A nanobody against archaeal elongation factor 1-beta

The starting design is a 115-residue nanobody that the model cannot place with confidence on its target, elongation factor 1-beta from a Candidatus Bathyarchaeota archaeon. All structures and binding effects here are computed, not measured.

Target sequence: MILKYFYVYLLSVRLGGLRLAKVVVSLKIFPADINISLEELREKVKSALPSYASIYKFEEEPIAFGLVALIAHVVLPENKAGGVDEVEKSIQNLKDVSDIQTIMVRRV

Starting nanobody: QVQLQESGGGLVQAGGSLRLSCAASGSISRALFMTWYRQAPGKQREWVATMFRNGALYYASSVEGRFTLSRDNAKNTVYLQMNSLKPEDTAVYYCNLFLKGRQYWGQGTQVTVSS

Here is the predicted structure of the unmutated complex.
């Protein structure tokens, strides 16, 4: 009786424990100037990400003079060593990006 | 951390010229924008002119054609050339720099235009 419940518990833990731990990194992305299309910048950011990373959500934050910062919420596996750094570098290297600021890194 | 120091203010007669300088304690080459504001006594601070990193220049309508922004990245300095000055240009002029997600402000320089 106890062994049966323990076996069912172990099987449930193995099946329920197959989730992949993920990290969300939230980046504020400053365009290089006011004439950059935010829609084009969103697409360039998506395309620049490593294959293991994806966009969860974009947000916009007004800065000044009609210039708008793009906030990218990027999801990647927690077990990817150096993954946050690679994501940040890939976005920073974009021609239309002047700078980035990491807002938050959190586990989900 | 960047410190900004404005200079070049003073007393000038209407129709005269002044050149304001904003010297930064570090590199300005990566600044997203550099801006001049001014504040006259009893008034709200008003935008004067902005230069973007790509060299694009924007001026308030009240100063367009009379004021010219420029920069010297080697000297980490932004300039505001003010020509055809009017008594209405009397104010404290402030330099602002947006660098690496932060705004930096100078302490201001007084410009007084006598009639």
């Amino acid at each position: 009786m106890i062994l049966k419940y323990f076996y069912v518990y172990l099987l449930s833990v193995r099946l329920g424990g197959l989730r992949l731990a993920k990290v969300v990194v939230s980046l504020k992305i400053f365009p290089a100037d006011i004439n950059i299309s935010l829609e084009e910048l969103r697409e360039k950011v998506k395309s620049a990400l490593p294959s293991y990373a994806s966009i969860y959500k974009f947000e916009e934050e007004p800065i000044a003079f009609g210039l708008v910062a793009l906030i990218a919420h990027v999801v990647l596996p927690e077990n990817k060593a150096g993954g946050v750094d690679e994501v940040e570098k890939s976005i920073q290297n974009l021609k239309d990006v002047s700078d980035i600021q990491t807002i938050m890194v959190r586990r989900v | 951390q960047v410190q900004l120091q404005e200079s070049g203010g003073g007393l000038v007669q209407a129709g005269g010229s002044l050149r304001l300088s904003c010297a930064a304690s570090g590199s300005i080459s990566r600044a997203l924008f550099m801006t001049w504001y001014r504040q006259a006594p009893g008034k709200q601070r008003e935008w004067v002119a902005t230069m973007f990193r790509n060299g694009a220049l924007y001026y308030a309508s009240s100063v367009e054609g009379r004021f010219t922004l420029s920069r010297d990245n080697a000297k980490n300095t932004v300039y505001l050339q003010m020509n055809s000055l009017k008594p209405e240009d009397t104010a404290v002029y402030y330099c602002n720099l947006f660098l690496k997600g932060r705004q930096y402000w100078g302490q201001g320089t007084q410009v007084t235009v006598s009639s």

Residues are numbered sequentially along each chain, not by an antibody scheme. Target residues are labelled as such, and all others are the nanobody's. Each variant is made from the baseline, the best design so far, and compared with it.

L32G+F33R: a worse binder, by prediction. These CDR1 swaps replace two hydrophobic side chains with a glycine and a charged arginine. Neither the start nor the variant has a reliable pose, so contacts cannot explain the loss, and the start remains the baseline.

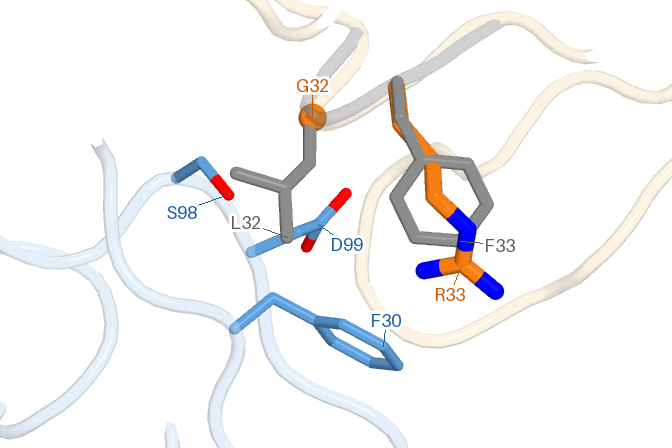
L32G+F33R near target F30, S98 and D99, with the old binder laid onto the new pose, old side chains gray, new ones orange and target residues blue. These views use one predicted model apiece and draw its polar contacts as dashes; the description keeps to bonds found in a majority of the models.

Modelling places F33L+A56S above the baseline. A defined pose now appears, in which L33 of CDR1 rests against target L67 and S56 of CDR2 hydrogen-bonds to target D33. Leucine suits a greasy neighbour, and serine offers a hydroxyl that alanine lacks. Either could be responsible, and both enter the baseline.

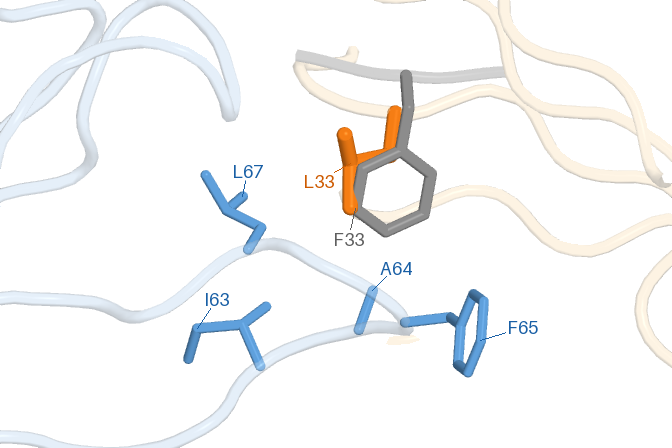
F33L beside target I63, A64, F65 and L67.

The short version for L32M+R53Y: worse predicted binding. In the baseline, L32 lies against target F30, while R53 of CDR2 makes a salt bridge with target D99 and a hydrogen bond to the backbone of target S98. The variant has no dependable pose. Tyrosine cannot keep that salt bridge, a plausible cost, though methionine may share the blame. The baseline stands.

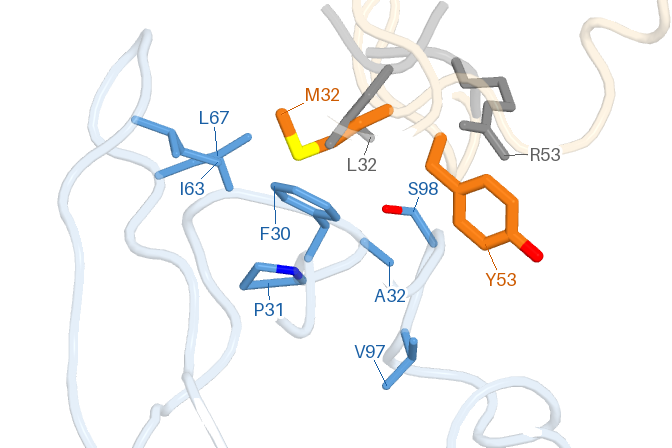
L32M+R53Y near target F30, A32, L67 and S98.

After L33F+S56R, predicted affinity is about level with the baseline. Phenylalanine reaches target I63 and F65 as well as L67, and R56 turns the hydrogen bond with target D33 into a salt bridge. T35 and Y37 pick up target F65, while F52 loses target A32. The added contacts bring no clear advantage, and neither swap is kept.

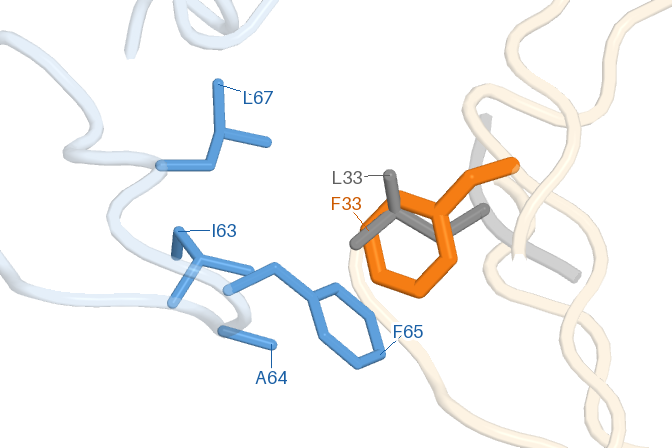
L33F beside target I63, A64, F65 and L67.

Y58M+R102T: a better binder in the model. Y58 of CDR2 hydrogen-bonds to target D33 and packs against it and target I34, whereas methionine only grazes target F65. Position 102, in CDR3, has no lasting contact before or after. Elsewhere, L33 and T35 gain target F65 and N54 gains target D33, while F52 leaves target A32, D33 and L67. The benefit may come from this resettling, since the swapped residues' own contacts do not explain it. Both swaps are carried forward.

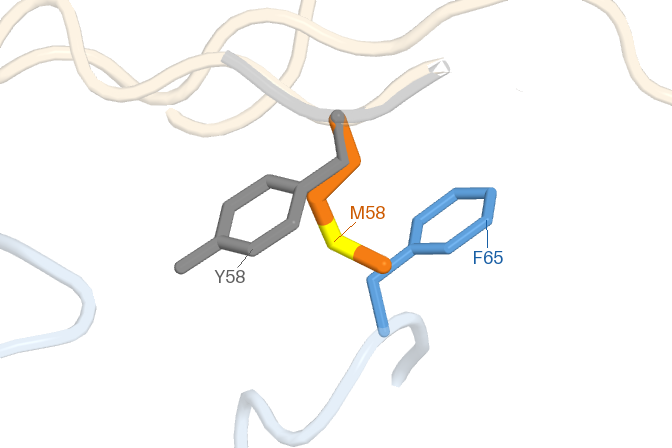
Y58M near target F65, with the old binder laid onto the new pose.

N54R is predicted to fall below the baseline. N54, in CDR2, lies against target D33 and makes a backbone hydrogen bond to it. Arginine gives up that bond, packs on target A32 and D33, and reaches out to a salt bridge with target D96 and a hydrogen bond to the backbone of target K95. F52 and R53 gain contacts too, but L33 loses target L67 and T35 loses target F65. The new links apparently do not repay these losses, so N54 stays.

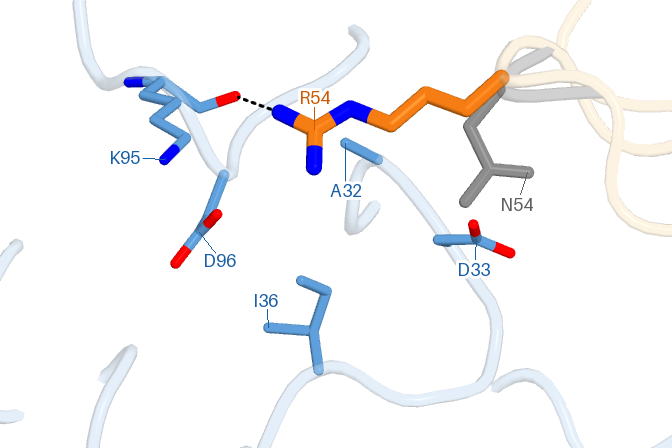
N54R among target A32, D33, K95 and D96, with the old binder laid onto the new pose.

For Q103F, the short version is that much better binding is expected. Glutamine at this CDR3 position has no persistent partner, but phenylalanine packs against target I63. L33 also gains target A64, and F98 gains target L67. The ring probably covers an exposed hydrophobic strand residue and helps its neighbours seat. This single swap earns the credit and joins the baseline.

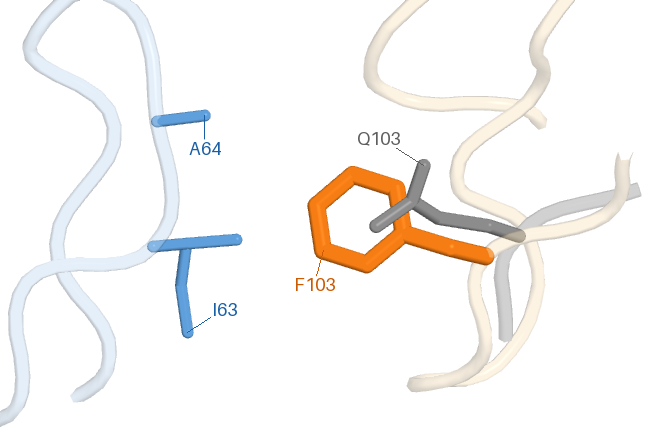
Q103F beside target I63 and A64.

After T102S+F103Q, the model expects a large loss in affinity. T102 only brushes target Q101, and serine makes no regular contact. Restoring glutamine at 103 removes the packing on target I63, along with the contacts of L33 with target A64 and F98 with target L67. This mirrors the previous gain, so the missing ring is the likely cause. The baseline is unchanged.

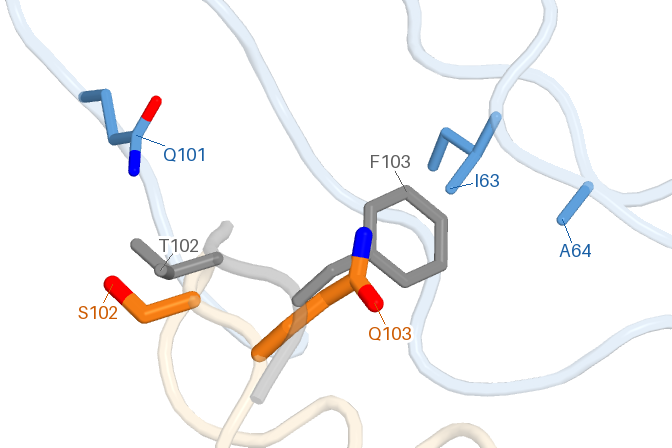
T102S+F103Q near target I63, A64 and Q101.

L33F+K100G: a far worse binder, as computed. Phenylalanine keeps leucine's contacts with target A64, F65 and L67 and adds target I63, but F103 loses its own hold on I63. In CDR3, K100 lies along target D99 and makes a backbone hydrogen bond to target Q101, whereas glycine hardly meets either. Competition between the rings or a looser loop could be at fault, and both swaps are dropped.

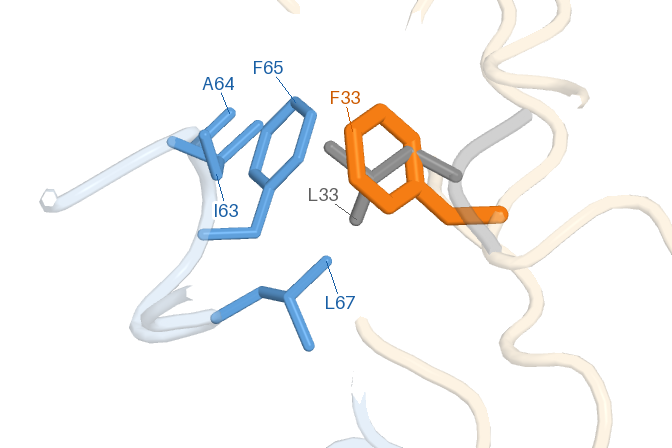
L33F against target I63, A64, F65 and L67.

The prediction puts R30A+R53Y well below the baseline. R30 of CDR1 makes a salt bridge with target D99 and a hydrogen bond to the backbone of target S98, and alanine loses both. R53 by now only skims target A32, D33 and S98, while tyrosine packs on A32 and S98. L32 also loses target S98, and N54 its bond to target D33. Removing R30 looks costly, but this pair cannot separate the two effects. Neither is kept.

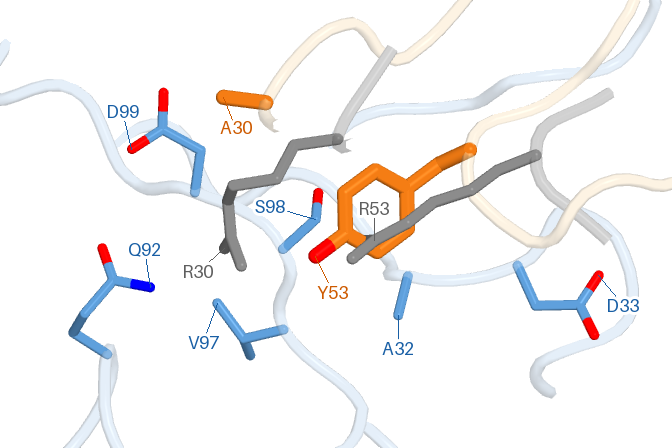
R30A+R53Y near target A32, D33, S98 and D99.

In short, F52V+F103W is predicted to bind much worse. F52 of CDR2 spans target I34 and F65, and the smaller valine reaches only I34. Tryptophan keeps target I63 and adds A64. M58 gains target F65, but N54 loses its bond to target D33 and K100 its packing on target D99. Too little bulk at 52 or too much at 103 could explain the result, and both phenylalanines stay.

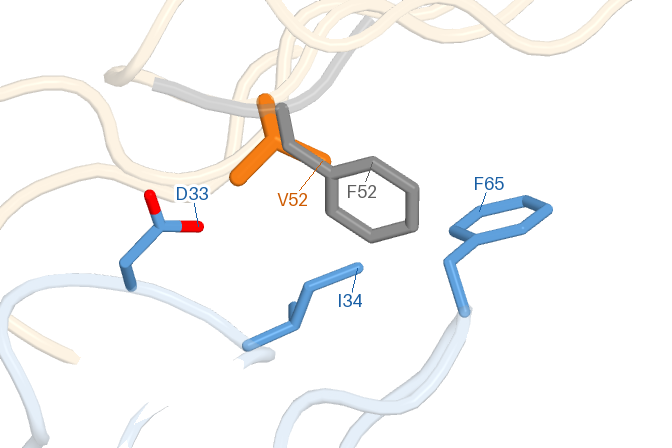
F52V beside target D33, I34 and F65.

After N54R+F98Y, predicted affinity drops sharply. Arginine again gives up the bond to target D33, touching target A32 and bonding to the backbone of target K95. F98 of CDR3 sits among target F30, I63 and L67, and tyrosine loses L67, perhaps because its hydroxyl suits such oily surroundings poorly. R53 and S56 gain hydrogen bonds, but L32 and L33 shed packing. N54R is already unfavourable alone, so tyrosine's share is uncertain. The baseline holds.

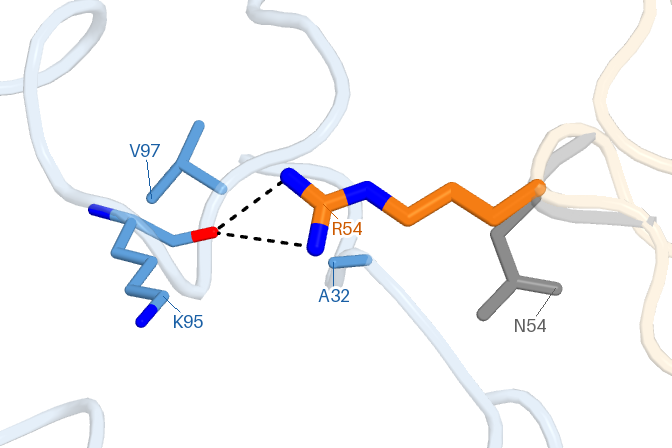
N54R near target A32, K95 and V97, with the old binder laid onto the new pose.

T50Y+F103I: a worse binder, according to the model. Threonine and tyrosine at CDR2 position 50 both pack on target F65, while isoleucine at 103 fails to hold target I63. G101 gains a backbone hydrogen bond to target Q101, but L33 loses target A64 and L67, and F98 loses L67. Position 103 may need a ring's reach as well as hydrophobicity, although tyrosine could also disturb the fit. Neither swap is adopted.

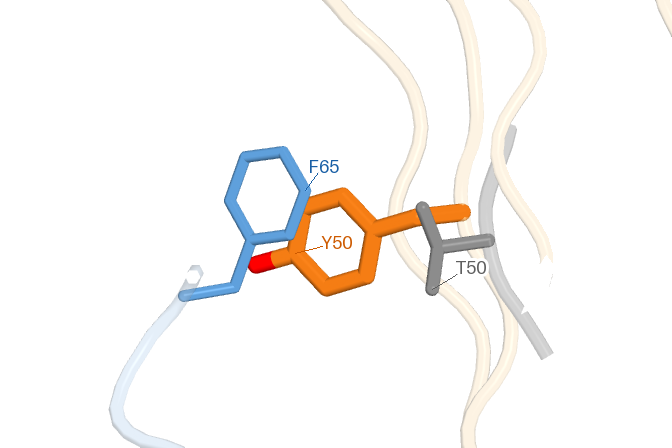
T50Y beside target F65.

Modelling ranks L32R far below the baseline. L32 packs against target L67 and S98, and with arginine the complex no longer settles into a trustworthy pose. A long, charged side chain is probably hard to accommodate against the target's leucine. This swap alone is enough to cause the drop, and L32 stays.

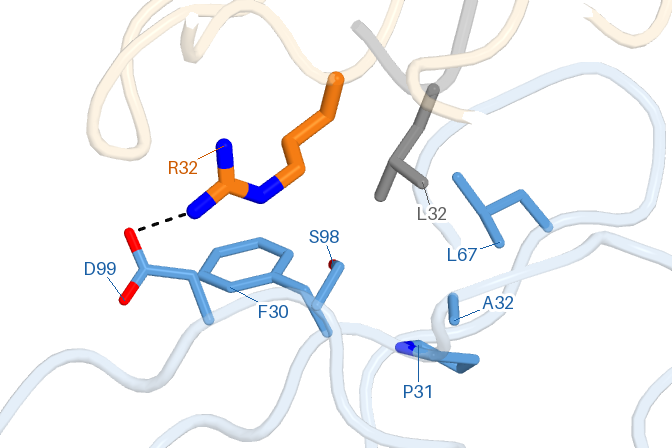
L32R near target F30, L67, S98 and D99.

The short version for F52W+G101R: binding is predicted to be far weaker. Tryptophan keeps target I34 and F65 and adds a hydrogen bond to the F65 backbone. G101 of CDR3 scarcely touches target F30 and Q101, whereas arginine packs on both, forms a salt bridge with target D99 and bonds to the backbone of target I100. F103 gains target A64, but K100 loses both target D99 and Q101. Arginine may be displacing K100, though the many new contacts leave the size of the loss unexplained. The baseline remains.

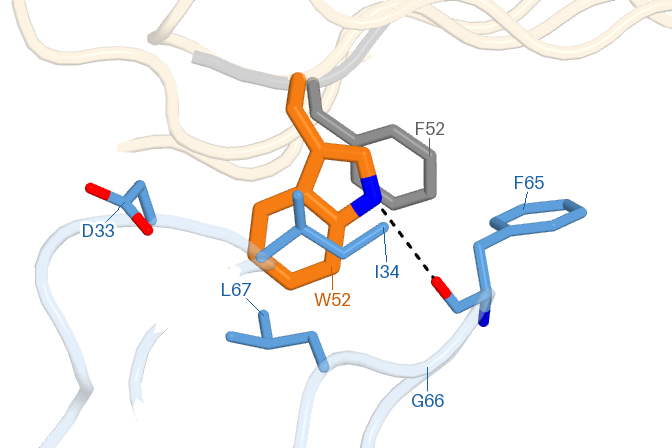
F52W among target D33, I34, F65 and L67.

After T35R+T50D, a large loss in affinity is expected. Both threonines, one in CDR1 and one in CDR2, pack on target F65, and the variant cannot be placed with confidence. Burying charges against an aromatic ring is a likely penalty, though either swap might be enough. Both threonines stay.

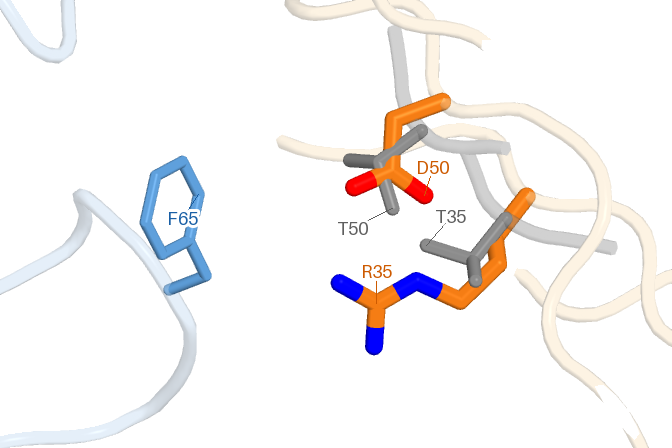
T35R+T50D around target F65.

R53Y: a much worse binder, by prediction. Tyrosine again turns arginine's glancing contacts into packing on target A32 and S98, and R30, F52 and N54 each gain an interaction. However, L32 loses target S98, L33 loses target A64 and T35 loses target F65. The ring may lever CDR1 out of place. Because R53Y is harmful alone, the earlier R30A+R53Y result cannot establish how much R30 matters. R53 is retained.

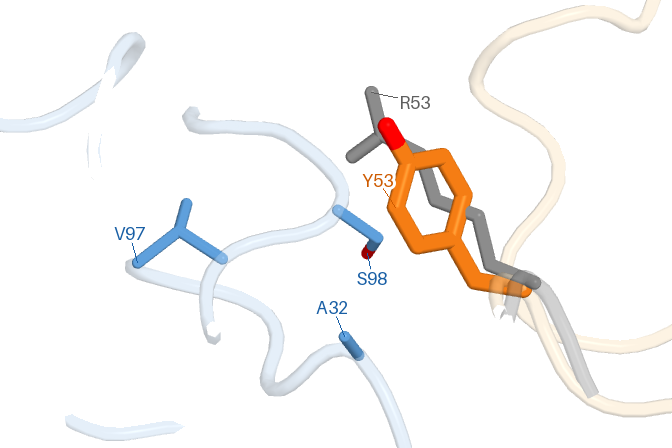
R53Y beside target A32, V97 and S98, with the old binder laid onto the new pose.

The model places L33F+G101L far below the baseline. Phenylalanine again adds target I63 to leucine's contacts, and L101 packs on target F30 and Q101, which glycine only brushes. Meanwhile F98 loses target I63, L32 loses target S98, and R30 loses its hydrogen bond to S98. The added bulk may crowd established contacts, but L33F is roughly neutral in its earlier pairing with S56R, so it cannot simply take the blame. Neither swap is kept.

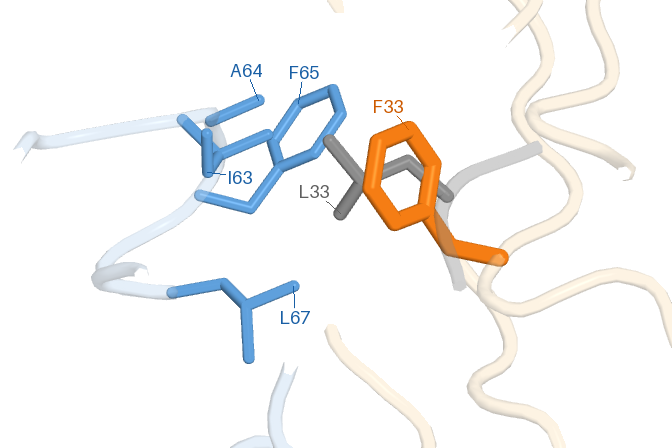
L33F among target I63, A64, F65 and L67.

The best design overall carries F33L+A56S+Y58M+R102T+Q103F. It has a confidently modelled interface and is predicted to bind far better than the start.

Final nanobody: QVQLQESGGGLVQAGGSLRLSCAASGSISRALLMTWYRQAPGKQREWVATMFRNGSLMYASSVEGRFTLSRDNAKNTVYLQMNSLKPEDTAVYYCNLFLKGTFYWGQGTQVTVSS

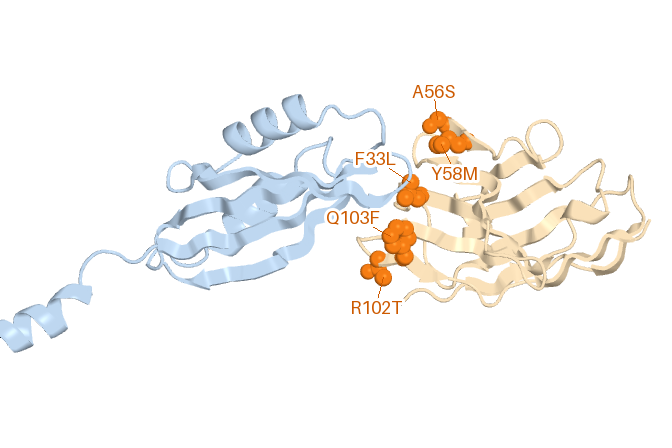
The whole final complex, with the target pale blue, the binder pale orange and side chains that differ from the start as orange spheres.

The predictions favour a binder that covers the target's hydrophobic patch of F30, I63, A64, F65 and L67 with closely fitted side chains. Leucines at 32 and 33 meet target L67, F98 spans target F30, I63 and L67, and the uncharged T35, T50, F52 and framework W47 surround target F65. Phenylalanine at 103, against target I63, is the clearest single gain. Around this patch, the favoured design uses polar contacts: R30 with target S98 and D99, K100 with target D99 and Q101, and the short N54 with target D33.

The predictions argue against arginine at 32 or 54 and tyrosine at 53, each unfavourable alone. With less certainty, because the swaps come in pairs, they discourage charges at 35 and 50, resizing F52, replacing F103 and enlarging G101. Above all, they favour preserving the packing on the hydrophobic patch over adding contacts at its expense.